How does a small helical protein hold on to a surface that is oily in some places and charged in others? Our target, a bacterial HEPN domain-containing protein, offers a largely helical site where aromatic and aliphatic side chains lie among acids, bases and histidines. A binder has to cover the greasy parts without leaving polar groups buried and unpaired.

Target sequence: MPDIDAARLFLTAGQRDLQALGNMLDAQAFPLEIFGFHAQQAVEKCLKSRLALAGREIPRSHNIRHLIVLLEEAGITADNLWDLVSLTAFAVQFRYESFEALDDDLDRPALFARIQGLVASCEGLLGE

Starting binder, 63 residues with two helices at the interface: MSEYEKYLFKSKEKVLELFKKNEPKFFERLSQGDSETAKKFLESLKIFLDNYPFELEIYRYLE

Modelled complex:
Amino acid sequence: MPDIDAARLFLTAGQRDLQALGNMLDAQAFPLEIFGFHAQQAVEKCLKSRLALAGREIPRSHNIRHLIVLLEEAGITADNLWDLVSLTAFAVQFRYESFEALDDDLDRPALFARIQGLVASCEGLLGE
Amino acid sequence: MSEYEKYLFKSKEKVLELFKKNEPKFFERLSQGDSETAKKFLESLKIFLDNYPFELEIYRYLE
């Protein structure tokens, strides 16, 4: 059965992470590890929101690939979400410190806009 | 406590260390008059601190 209450709660948490993400677009001022943390969290919460709305069990996992697979098993098209799988690295990144190459290639405004679109999609599903 | 709850607690500790590591540079920015950058850092920390107990309650609800 769809769990609309859980879906709204996860979305609320994701919206807060999106707010923090939007404050940290300046790579000269904000370390990649904090920006990446909020990016990974926002995506994780949005995907858990959608699983809850689909009436699926919510895994206790930060692994974005795992969440996407579960959405596809529920019959939800997730083809355009696979580009976000690399964000899982920010969840486990506390064991590995070298982000300089990622920072050189990362377009923070583009990633923020991408995640903002994901949040908006979740809002639309919940009539927000 | 479940394996996932133990992992969440450990993850929380690592996130707090991340914020603690960066805190001095943002308080230095505040003392130098860059209140906007320092404010944004503190808002990020507050969002995390608010979200952690919120997420625990979500998982308790789901159980």
């Amino acid at each position: 059965m769809p769990d609309i209450d859980a879906a709204r709660l996860f979305l609320t948490a994701g919206q807060r992470d999106l707010q923090a993400l939007g404050n940290m677009l300046d790579a000269q001022a904000f370390p990649l590890e904090i920006f990446g943390f909020h990016a990974q969290q926002a995506v994780e919460k949005c995907l858990k929101s959608r699983l809850a709305l689909a009436g699926r069990e919510i895994p206790r996992s930060h692994n974005i690939r795992h969440l996407i697979v579960l959405l596809e098993e529920a019959g939800i098209t997730a083809d355009n979400l696979w580009d976000l799988v690399s964000l899982t690295a920010f969840a486990v990144q506390f064991r590995y410190e070298s982000f300089e190459a990622l920072d050189d290639d990362l377009d923070r405004p583009a990633l923020f806009a991408r995640i903002q679109g994901l949040v908006a999609s979740c809002e639309g599903l919940l009539g927000e | 406590m479940s394996e996932y709850e133990k992992y969440l607690f450990k993850s929380k500790e690592k996130v707090l260390e991340l914020f603690k590591k960066n805190e001095p540079k943002f308080f230095e920015r505040l003392s130098q008059g860059d209140s906007e950058t320092a404010k944004k850092f503190l808002e990020s920390l507050k969002i995390f601190l608010d979200n952690y107990p919120f997420e625990l309650e979500i998982y308790r609800y789901l159980e």

Nobody has measured binding here, so every structure and outcome is a computed prediction.

## Round 1: F48R

What happens when the binder's second helix takes F48R? Predicted affinity is far lower. The phenylalanine rests against the target's F37, whereas the arginine variant cannot be placed reliably. A charge is probably hard to accommodate beside that ring.

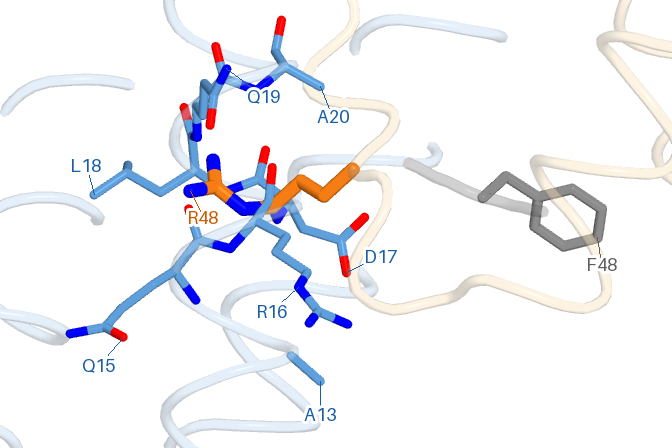
F48R laid onto the earlier pose near target R16, D17 and A20, with the old side chain gray, the new orange and target residues blue. Dashes in these pictures mark polar contacts in a single prediction; the text counts only contacts that most of the models share.

## Round 2: N51Y

And N51Y, a turn further along? It brings a large predicted loss. The asparagine hydrogen-bonds to the target's R16, D17 and A13 backbone, but tyrosine keeps only D17. A compact amide, both donor and acceptor, seems to serve this polar cluster in a way a long ring cannot.

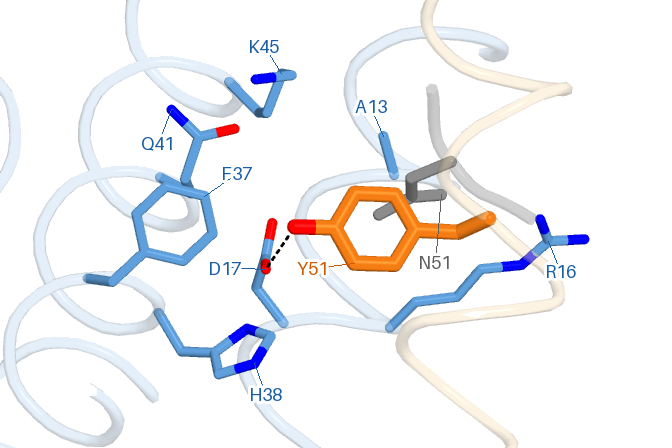
N51Y with target A13, R16 and D17.

## Round 3: L62Y

How does L62Y fare, at the end of that helix? Computed binding goes down. Leucine touches the target's F10 and I58, while tyrosine loses F10, perhaps because a flat ring fits this corner less snugly.

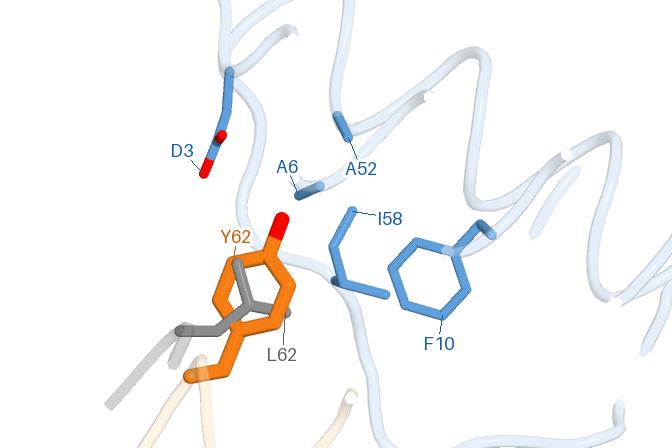
L62Y with target F10 and I58.

## Round 4: F54Y

What does an added hydroxyl do in F54Y, on the second helix? Predicted affinity hardly moves. Either ring lies on the target's L9, T12 and A13. Tyrosine also hydrogen-bonds to the L9 backbone, which may only repay the cost of leaving water. F54 stays.

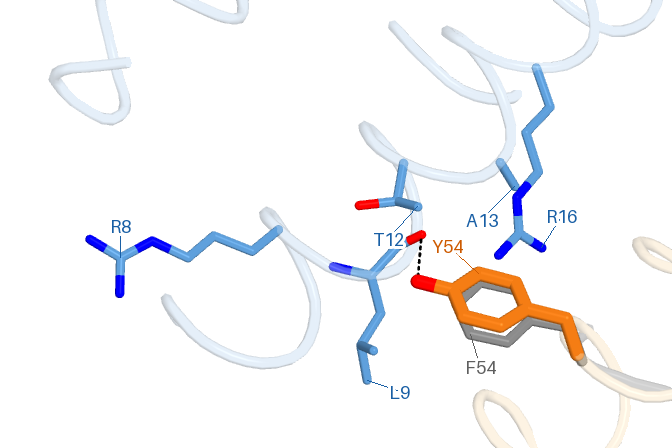
F54Y with target L9, T12 and A13.

## Round 5: L62E

What about L62E? Predicted binding is much weaker, and no trustworthy complex emerges. Glutamate is presumably a poor partner for the target's oily F10 and I58, where leucine sits. With round 3, this suggests that both shape and hydrophobicity matter here.

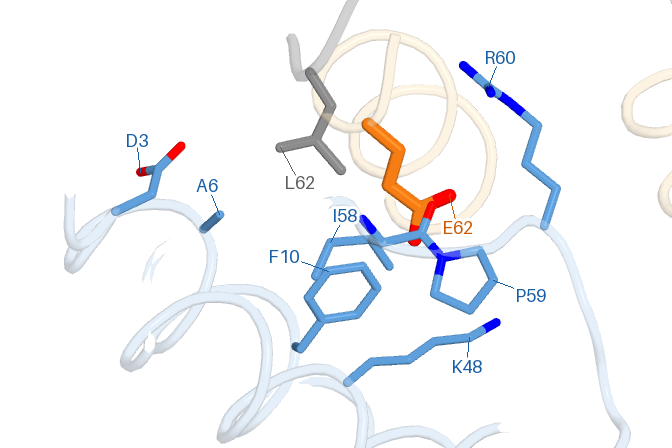
L62E laid onto the earlier pose near target F10 and I58.

## Round 6: S44F

What comes of S44F, midway along the second helix? It underperforms in silico. Serine touches the target's M24 and hydrogen-bonds to H38. Phenylalanine touches both and reaches I34, but gives up the hydrogen bond, and binder L18 and K21 lose hold of the target's E33. The bulk may be nudging the helices out of place.

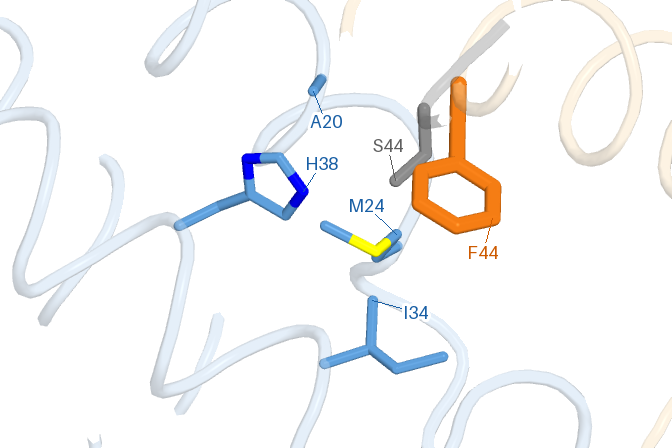
S44F with target M24, I34 and H38.

## Round 7: F19Y

Now to the first helix: what does F19Y do? Predicted affinity is higher, and this becomes the running best. The ring keeps the target's I34, adds M24 and hydrogen-bonds to H38, while binder S44 turns to the target's A20 and N23. Why might this hydroxyl count when the one in round 4 does not? Plausibly it satisfies a histidine bordering an oily patch.

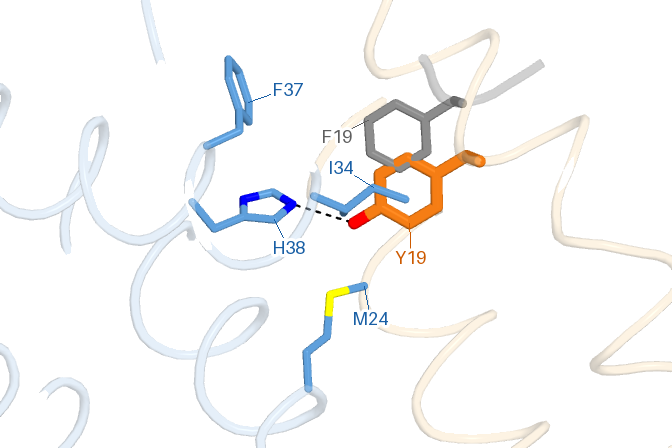
F19Y with target M24, I34 and H38.

## Round 8: R29E

With Y19 in place, what does the charge reversal R29E do? Computed binding is essentially unchanged. This first-helix arginine only grazes the target's A29, and glutamate finds no lasting partner, so there seems little to lose. R29 remains.

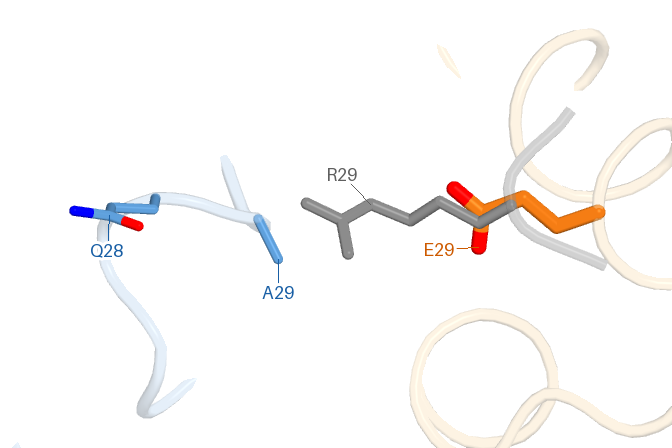
R29E with target Q28 and A29.

## Round 9: E13K

And the opposite reversal, E13K, on the same helix? There is no clear predicted gain or loss. Neither side chain touches the target consistently, which probably explains the indifference. The running best stands.

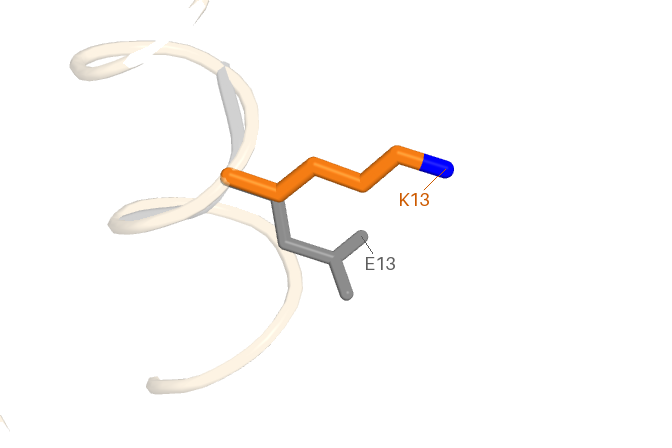
E13K, with no target residue near enough to draw.

## Round 10: E43T

Where does E43T, on the second helix, leave us? Predicted binding is about the same. Glutamate hydrogen-bonds to the target's Q19 and N23, which the shorter threonine merely brushes. Water may replace those bonds cheaply. We keep E43.

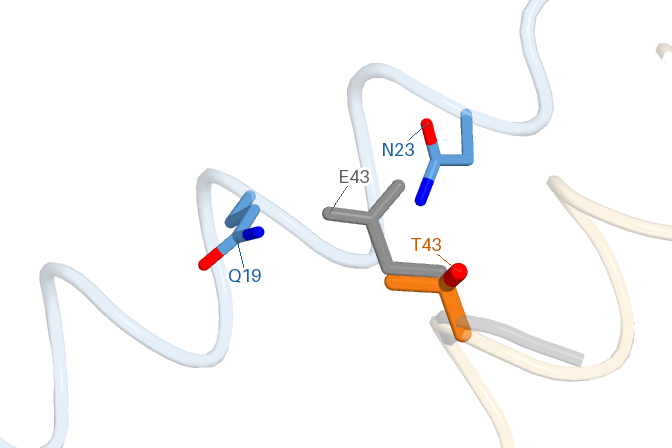
E43T with target Q19 and N23.

## Round 11: Y7L

What follows from Y7L, early in the first helix? It performs much like the running best in silico. Tyrosine here skims the target's V92, and leucine leans on H62 instead, apparently an even trade. Y7 is retained.

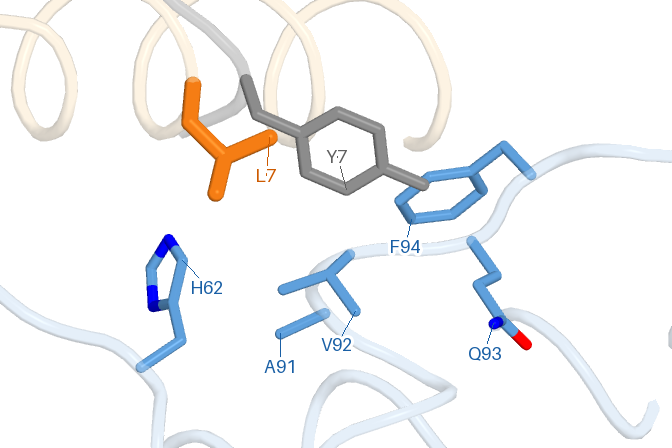
Y7L with target H62 and V92.

## Round 12: S44D

How does S44D compare? Computed binding falls sharply, with no dependable placement on the target. Serine now nestles against the target's A20, hydrogen-bonding to its backbone and to N23. Aspartate lacks the hydroxyl donor and would bring a charge into close quarters. Taken with round 6, this position seems to want something small and neutral.

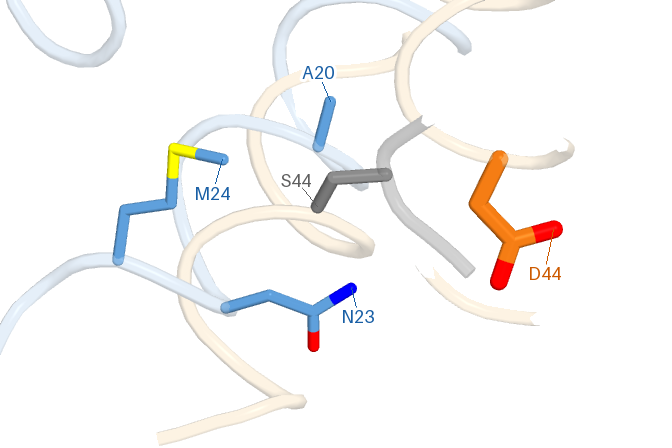
S44D laid onto the earlier pose near target A20, N23 and M24.

## Round 13: R29Y

What does a ring do in R29Y? Predicted affinity holds level. Tyrosine settles on the target's A29 more fully than arginine does, but a lone methyl group probably offers little surface to bury. The mutation is not kept.

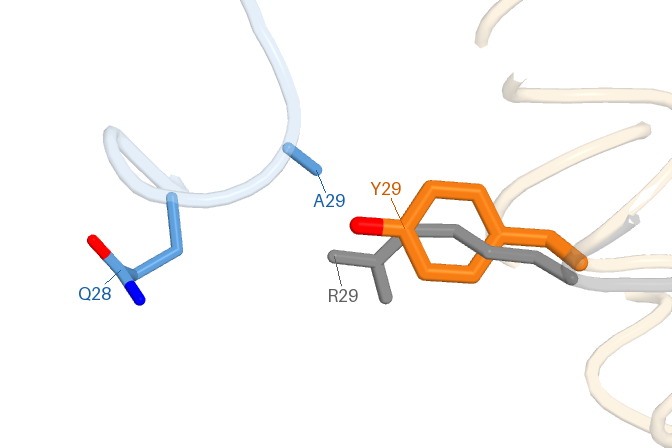
R29Y with target Q28 and A29.

## Round 14: K40G

What if K40G removes a second-helix side chain altogether? Computed binding barely changes. Lysine lies against the target's N23, and glycine hydrogen-bonds to that same residue through its backbone. The lysine looks dispensable, though it stays in the running best.

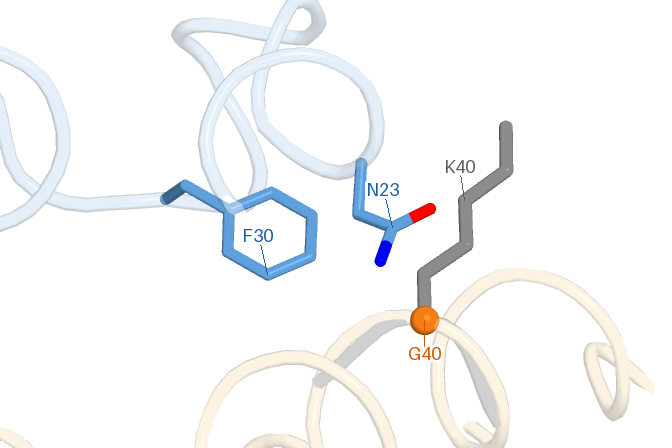
K40G with target N23 and F30.

## Round 15: F48L

What is the effect of F48L? Predicted binding is stronger, so L48 joins Y19 in the running best. Phenylalanine touches the target's F37 and H38, leucine just F37, and nearby binder N51 regains its hydrogen bond to the target's R16. A smaller hydrophobe may let the helix seat better, without the charge that arginine brings.

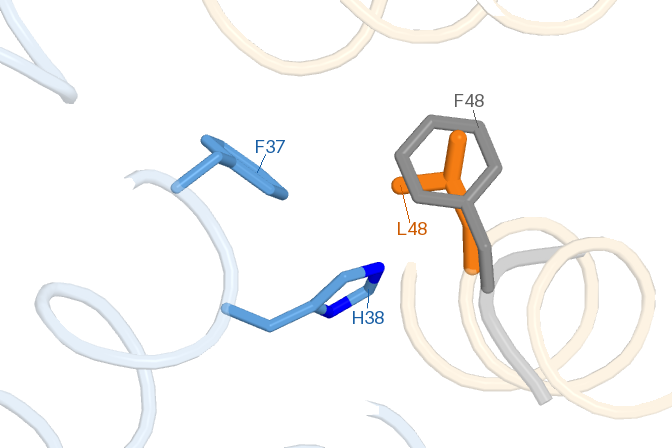
F48L with target F37 and H38.

## Round 16: K40L

And K40L? The predicted loss is large, and the variant finds no convincing position on the target. Lysine's contact with the target's N23 does not explain this, since glycine is tolerated, albeit before F48L. Leucine's branched, oily bulk may suit that polar neighbor poorly, but this is conjecture.

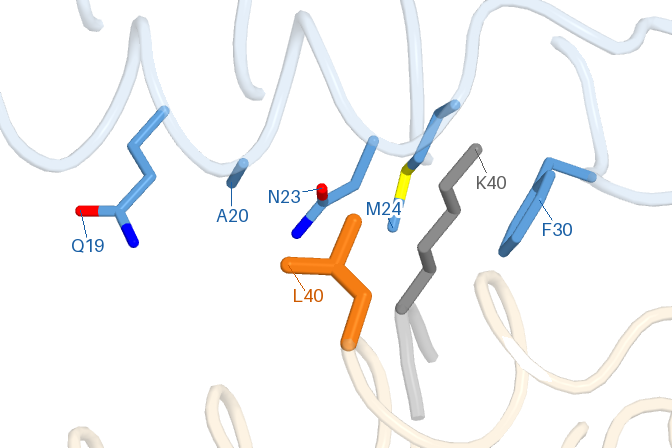
K40L laid onto the earlier pose near target N23, M24 and F30.

## Round 17: S11M

What does S11M do on the first helix? It outperforms the running best in silico and is carried forward. Serine touches the target's F37 and A91, while methionine keeps A91 and extends to F94, probably burying more of that ring. Binder Y4 also gains a hydrogen bond to the target's K48, and binder F41 meets its F30.

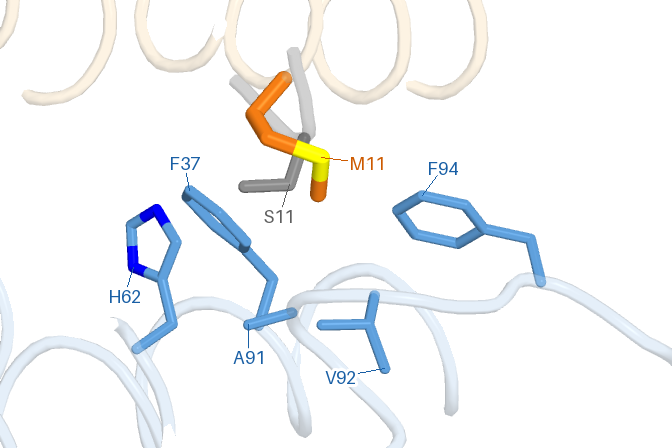
S11M with target F37, A91 and F94.

## What the target wants

The best design overall carries S11M+F19Y+F48L. Its interface is confidently modelled, and its predicted binding is far stronger than that of the starting binder.

Final sequence: MSEYEKYLFKMKEKVLELYKKNEPKFFERLSQGDSETAKKFLESLKILLDNYPFELEIYRYLE

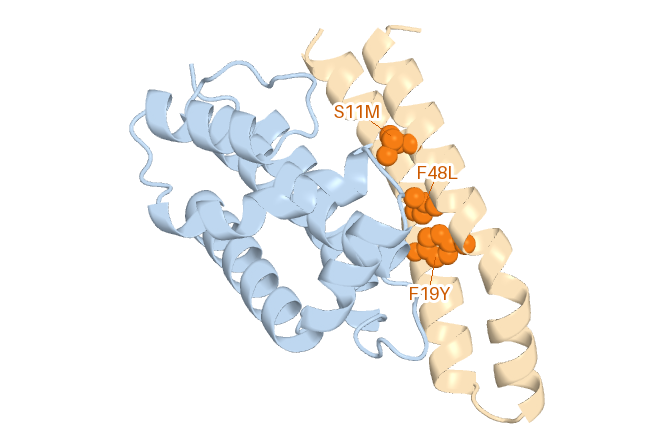
The whole final complex, with the target pale blue, the binder pale orange and the mutated side chains as orange spheres.

So what do the predictions favor? On the binder's first helix, they favor a long, flexible hydrophobe at 11, reaching the target's F94, and tyrosine at 19, covering M24 and I34 while bonding to H38. On the second, they favor a small neutral residue at 44 against A20, leucine at 48 against F37, asparagine at 51 for A13, R16 and D17, and leucine at 62 against F10 and I58. Either phenylalanine or tyrosine serves at 54. The modelled interface also includes salt bridges from binder E55 and E63 to the target's K45 and R60, though no round tests them.

Binder positions 7, 13, 29 and 43 tolerate the changes tried. The predictions argue against arginine at 48, acids at 44 or 62, the aromatic rings tried at 44, 51 and 62, and leucine at 40.